Biochemist: A glutamate sits in a loop at an otherwise helical site on our target, an RNA polymerase sigma factor from Pseudomonadota.

The target sequence is: MDSFEAHLPRLRRYAIALTGDQHAADDLVQDTLERGWRKLSLFRRGSRLDRWLMTIMHNVFVNQYRSRTPPSDPYHELSEEPSSRATQTDALEIRDIRVAIAQLPTEQREVLLLVTLEEYSYADAAKILGTPQGTVMSRLSRARAKLATILANNNNPSNDNHPHSLRIVK

The starting minibinder is: SIEESIDLLEILYAVYPPLFGEKEMAKAREIFEEARKDPDITLEELREKLREARRKYPSKYKPKTEVERRALRIIRGEDI

Backbone model:
């Protein structure tokens, strides 16, 4: 019952929120599972498989994704989808949260998602990230403050840098 | 997707703790858990449950900034 497949939904959820791009998230999940299978002999029986896989995902992410020159792919297929189904107001406001999370510095985004979305304790998040627990706490505090600032600025669209003029719907 | 919306709304709750008392937070976590198990849930149904939780456990803290009011608007779909 405790298999890699049992943890796929959690890994995908974290990867999507971390990368902000479904294609990148799928690649990250695949690389994580591939690495996990290669390292399976190192996994200690009775340990938490969920945390172990998250540690692998973090290591894959920092080594392969965060160092990529185009950390975001805003031009690639982000503008893809006509198929949004939410009401117009709902879609715009929820999308603003996703965009705001993507604007966080990567280390702050990781801590925010592990603690708030995935509900890891500070100690578990620290083990996943390879950092002291005090660093997790300070990054979380900064992540929350920065996210609140970003969302406040999005509420003032006088910053008409354009383009999201396609969202003038609201 | 509804799954992404659930995740993002739960994050929003964690970002603005003063807006949500302990009882409302506990109920909201139950609502998010149930929503993830419900293949037919819609965003509007989710929001209605969250609005009901807030009415049942009203906060003594009133929003003081536009950011706080926006957070409640996102959860409720309208101003309080």
């Amino acid at each position: 019952m405790d298999s890699f497949e049992a943890h796929l939904p959690r890994l995908r959820r974290y990867a999507i929120a971390l990368t902000g791009d479904q294609h990148a998230a799928d690649d990250l999940v695949q690389d994580t599972l591939e690495r996990g299978w290669r390292k399976l002999s190192l996994f200690r029986r009775g340990s938490r498989l969920d945390r172990w896989l998250m540690t692998i995902m973090h290591n894959v992410f920092v080594n392969q994704y965060r160092s990529r020159t185009p950390p975001s792919d805003p031009y690639h297929e982000l503008s893809e989808e006509p198929s949004s189904r939410a009401t117009q107001t709902d879609a715009l406001e929820i999308r603003d949260i996703r965009v705001a999370i993507a604007q966080l510095p990567t280390e702050q985004r990781e801590v925010l998602l592990l603690v708030t979305l995935e509900e890891y304790s500070y100690a578990d998040a620290a083990k996943i990230l390879g950092t002291p627990q005090g660093t997790v706490m300070s990054r979380l505090s900064r992540a929350r403050a920065k996210l609140a600032t970003i969302l406040a600025n999005n509420n003032n669209p006088s910053n008409d840098n354009h383009p999201h003029s396609l969202r003038i719907v609201k | 997707s509804i799954e992404e919306s659930i995740d993002l709304l739960e994050i929003l709750y964690a970002v603005y703790p003063p807006l949500f008392g302990e009882k409302e937070m506990a109920k909201a976590r139950e609502i998010f858990e149930e929503a993830r198990k419900d293949p037919d849930i819609t965003l509007e149904e989710l929001r209605e449950k969250l609005r009901e939780a807030r009415r049942k456990y009203p906060s003594k803290y009133k929003p003081k900034t536009e950011v706080e009011r926006r957070a409640l608007r996102i959860i409720r779909g309208e101003d309080i």

Structural biologist: Every structure and binding outcome here is computed, not measured.

Biochemist: The first step swaps L to Y at position 8, in the binder's first helix.

Structural biologist: L8 rests against the target's I94, I97 and R98. The predicted effect is neutral, so leucine stays. Tyrosine also reaches target I101, but the extra bulk apparently adds little.

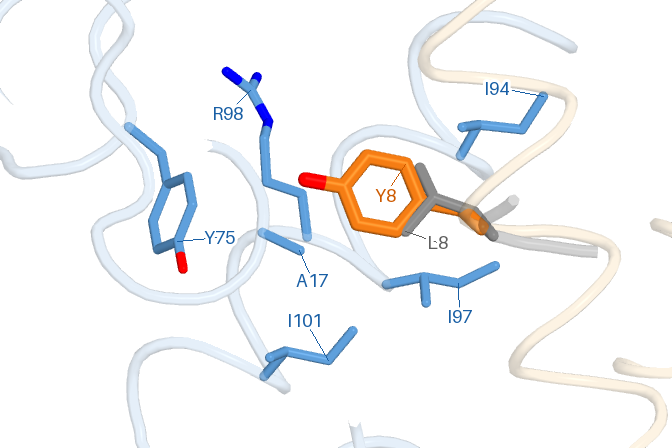
L to Y at position 8 near I94, I97, R98 and I101, with the old side chain gray, the new orange and target residues blue. In every panel, a dashed line is a polar contact in that particular model; the text follows the consensus of the predictions, so the two can differ.

Biochemist: What about A to G at position 14?

Structural biologist: A14 touches target T116 and makes a backbone hydrogen bond to R144. The swap is computed to be favorable and is kept. Glycine retains the bond and loses the T116 contact, so the methyl group may have crowded that spot.

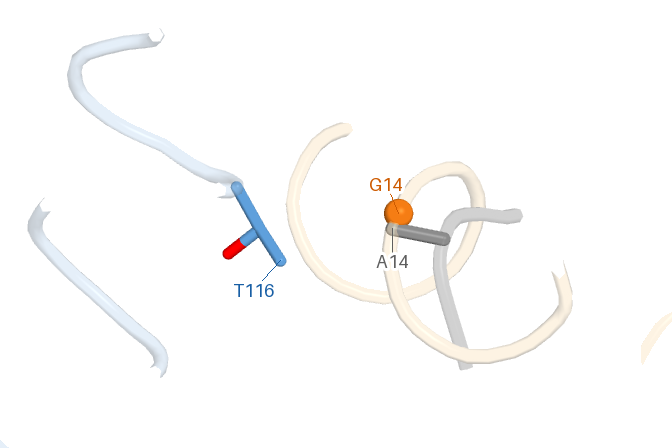
A to G at position 14, beside target T116.

Biochemist: And E to Q at position 10?

Structural biologist: E10 lies near that loop glutamate, the target's E119. This variant is more likely to bind, by the model, and becomes the best design so far. Glutamine hydrogen-bonds to E119, probably replacing repulsion with attraction.

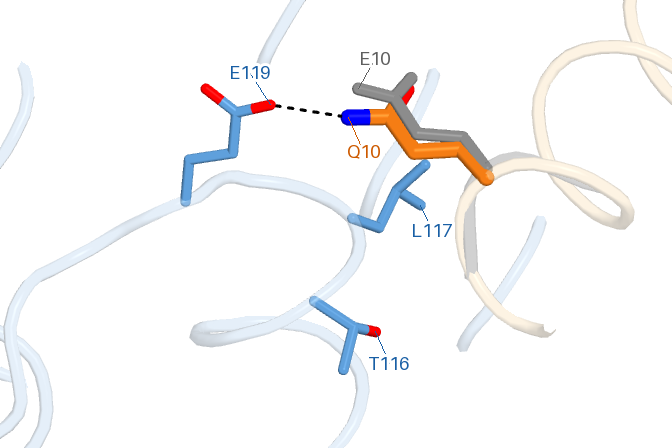
E to Q at position 10, with target T116, L117 and E119.

Biochemist: In the fourth helix, R to L at position 70?

Structural biologist: R70 forms a salt bridge with target E93 and touches N155. Predicted binding is about the same, and arginine stays. Leucine keeps only the N155 contact, suggesting the bridge is dispensable.

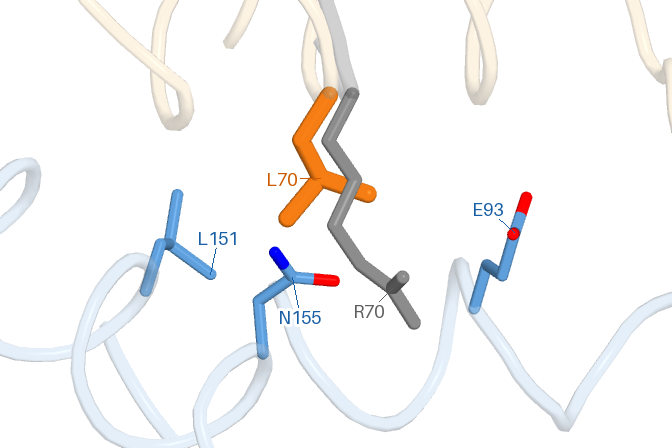
R to L at position 70, with target E93 and N155.

Biochemist: Y to F at position 16, in the binder's loop?

Structural biologist: Y16 leans on target A148. The swap is predicted to stabilize the complex and carries forward. Phenylalanine holds that contact, while binder V67 gains one with target L151. This nonpolar patch may prefer a ring without a hydroxyl.

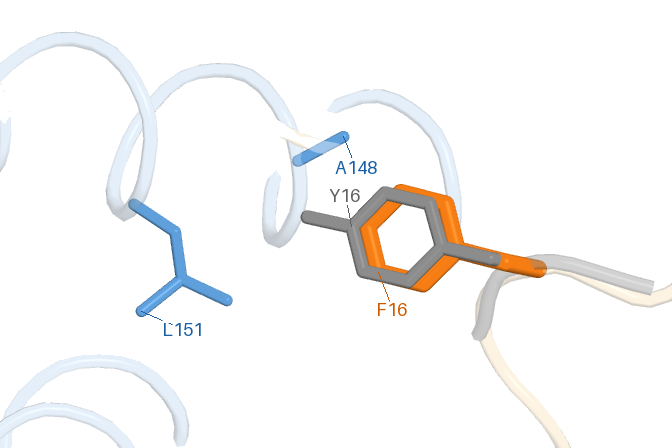
Y to F at position 16, beside target A148 and L151.

Biochemist: Back in the first helix, I to V at position 11?

Structural biologist: I11 nestles among the target's I101, L112, L113 and L117. The computed effect is neutral, so isoleucine remains. Valine loses L113 but seems to cover enough of the cluster.

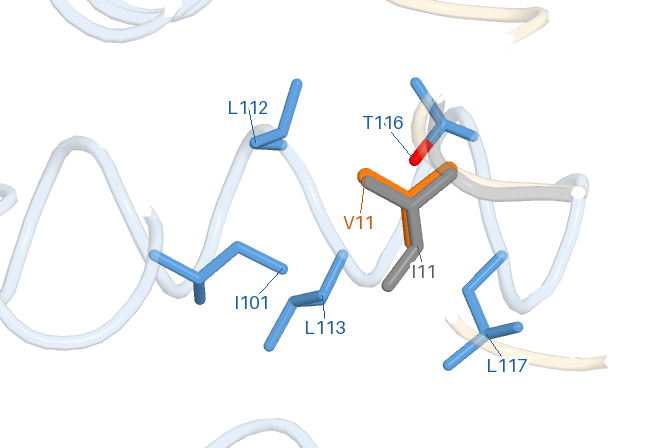
I to V at position 11, among target I101, L112, L113 and L117.

Biochemist: E to L at position 4?

Structural biologist: E4 makes a salt bridge with target R98. Predicted stability hardly moves, and glutamate stays. Leucine only grazes R98, so that pairing appears to matter little.

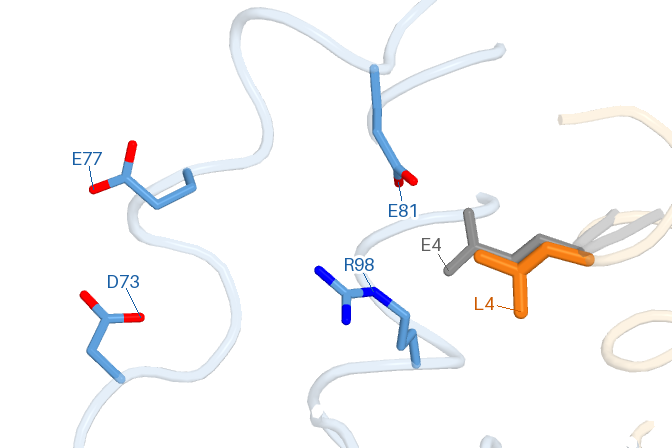
E to L at position 4, with target R98.

Biochemist: Suppose we combine E to K at position 4 with F to L at position 16?

Structural biologist: E4 pairs with target R98, and F16 touches A148. The variant is far less likely to bind, by the model, and is dropped. Lysine merely brushes target I16 and Q22, while leucine finds no lasting contact. Charge reversal near R98, loss of the ring, or both could be responsible.

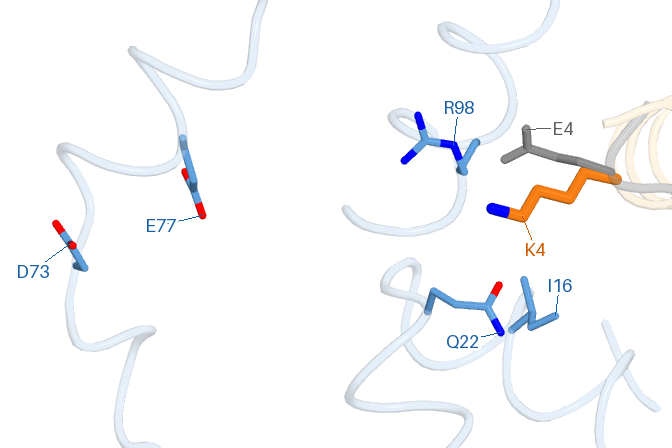
E to K at position 4, with target I16, Q22 and R98.

Biochemist: In the second helix, R to Y at position 36?

Structural biologist: R36 lies against target R13, another positive charge. The swap is predicted to destabilize the complex, so arginine stays. Tyrosine still touches R13 and removes the like-charge pairing, so the contacts don't explain the loss.

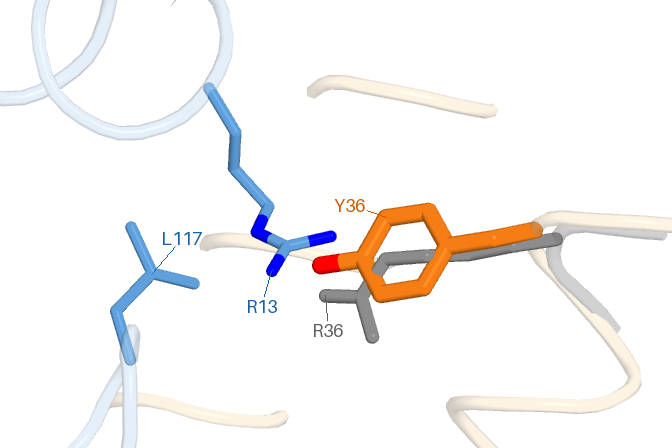
R to Y at position 36, with target R13 and L117.

Biochemist: E to R at position 33, together with R to F at position 76?

Structural biologist: Neither original residue, in the second and fourth helices respectively, contacts the target steadily. The predicted effect is positive, and both swaps join the best design so far. R33 forms a salt bridge with target E119, while F76 has no steady partner. The bridge is a plausible cause, but neither swap is assessed alone.

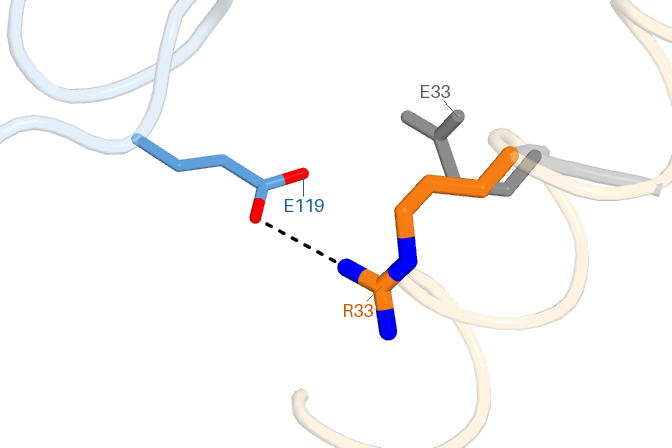
E to R at position 33, with target E119.

Biochemist: What does L to V at position 8 do?

Structural biologist: L8 still meets target I94, I97 and R98. The model finds little difference, so leucine remains. Valine loses R98 but keeps both isoleucines, and binder L12 now reaches I97. With the tyrosine result, this suggests tolerance of different sizes.

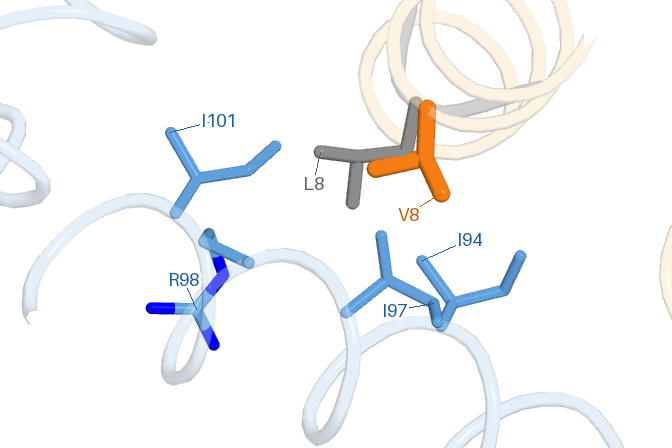
L to V at position 8, near target I94, I97 and R98.

Biochemist: In the third helix, R to Y at position 47?

Structural biologist: R47 forms a salt bridge with target D90. This step is computed to be neutral and isn't kept. Tyrosine lies against D90, and packing may offset the lost bridge.

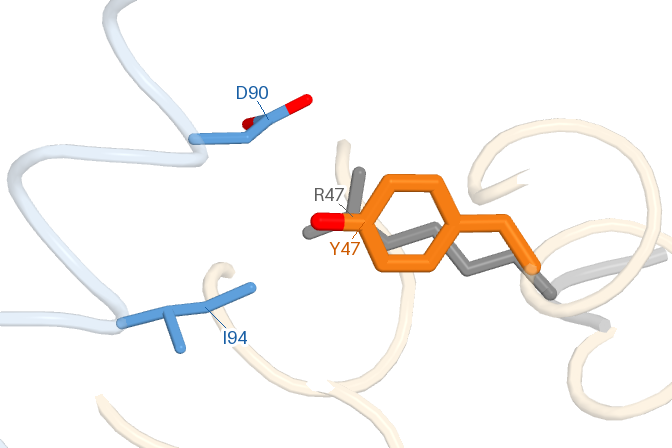
R to Y at position 47, with target D90 and I94.

Biochemist: How about Q to E at position 10 with G to A at position 14?

Structural biologist: Q10 hydrogen-bonds to target E119 and the backbone of T116 and L117, while G14 bonds to R144. The pair is computed to be strongly unfavorable and is discarded. Glutamate loses those bonds and faces E119 again, and alanine touches T116 again. Renewed repulsion and crowding would fit the earlier single swaps.

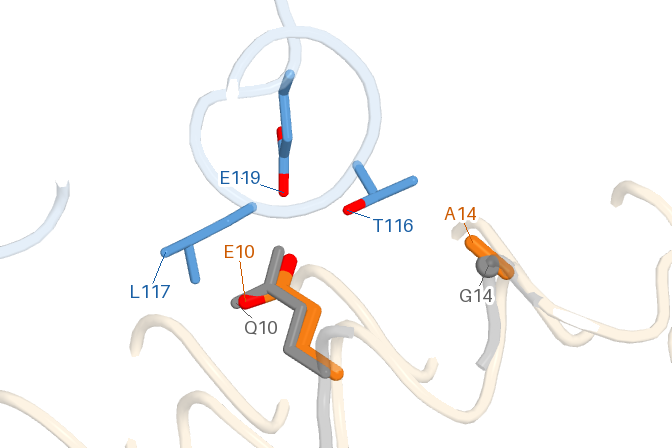
Q to E at position 10 and G to A at position 14, with target T116, L117 and E119.

Biochemist: And R to K at position 47?

Structural biologist: R47 pairs with target D90. The variant is about as likely to bind, by the model, so arginine stays. Lysine preserves the bridge, though tyrosine's result suggests the charge is optional.

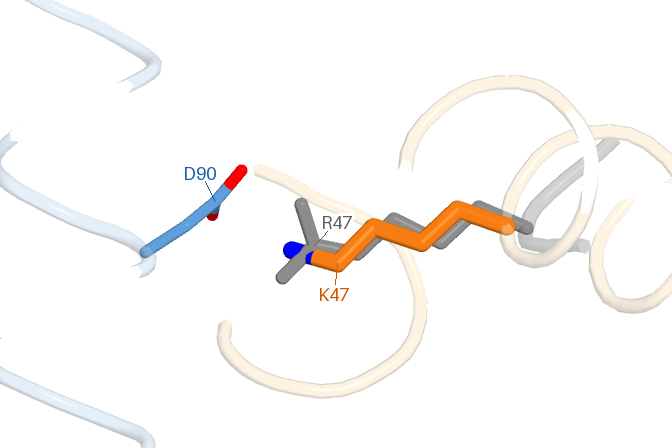
R to K at position 47, beside target D90.

Biochemist: S to M at position 5, in the first helix?

Structural biologist: S5 only skims target I94. Predicted stability is essentially unchanged, and serine remains. Methionine makes fuller contact with I94, perhaps redundantly, since binder L8 already touches it.

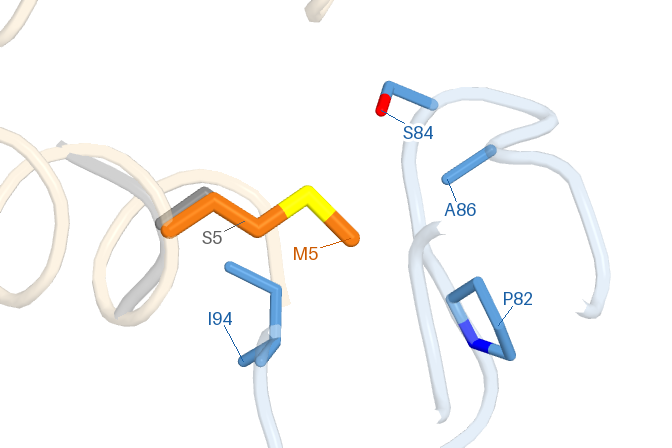
S to M at position 5, near target I94.

Biochemist: R to K at both positions 29 and 70?

Structural biologist: R29, in the second helix, touches target E119. R70 now bridges to target E93 and D96, hydrogen-bonds to the L151 backbone and touches N155. The predicted effect is neutral, and neither swap is kept. K29 still meets E119, while K70 retains only D96. Binder R73 picks up E93, possibly compensating.

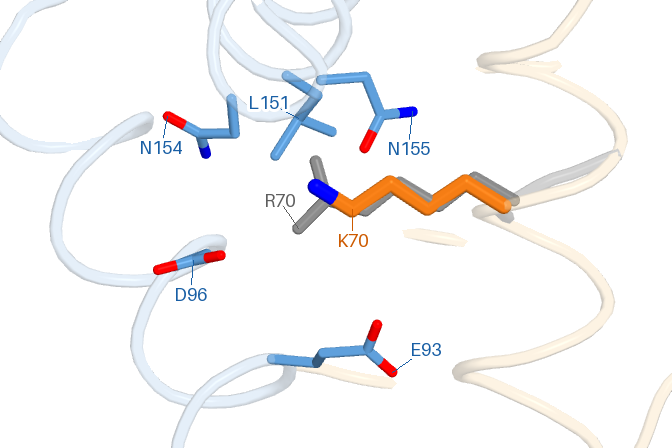
R to K at position 70, with target E93, D96, L151 and N155.

Biochemist: Which design ranks highest overall?

Structural biologist: The one carrying Q10, G14, F16, R33 and F76. It is far more likely to bind than the start, by the model, and its interface is confidently predicted.

Its sequence is: SIEESIDLLQILYGVFPPLFGEKEMAKAREIFREARKDPDITLEELREKLREARRKYPSKYKPKTEVERRALRIIFGEDI

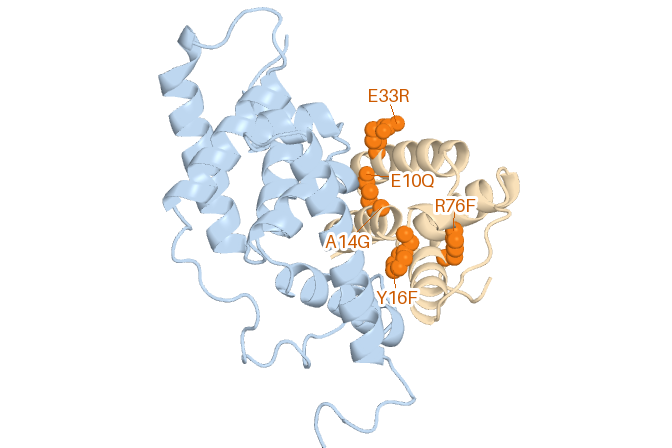
The final complex, with the target pale blue, the binder pale orange and side chains that differ from the start as orange spheres.

Biochemist: So what does this target want from a binder?

Structural biologist: The predictions favor a nonpolar face, with binder L8 against target I94 and I97, and binder I11 against I101 and nearby leucines. Both positions tolerate valine. They also favor glycine at 14 beside target T116, phenylalanine at 16 against A148, and a neutral hydrogen-bonding glutamine at 10 facing E119. Arginine at 33 may help there too, though its gain comes together with F76.

The salt bridges from binder positions 4, 47 and 70 appear individually replaceable, and extra bulk at 5 or 8 brings no predicted gain. The predictions argue against glutamate at 10, alanine at 14, tyrosine at 36, and lysine at 4 combined with leucine at 16.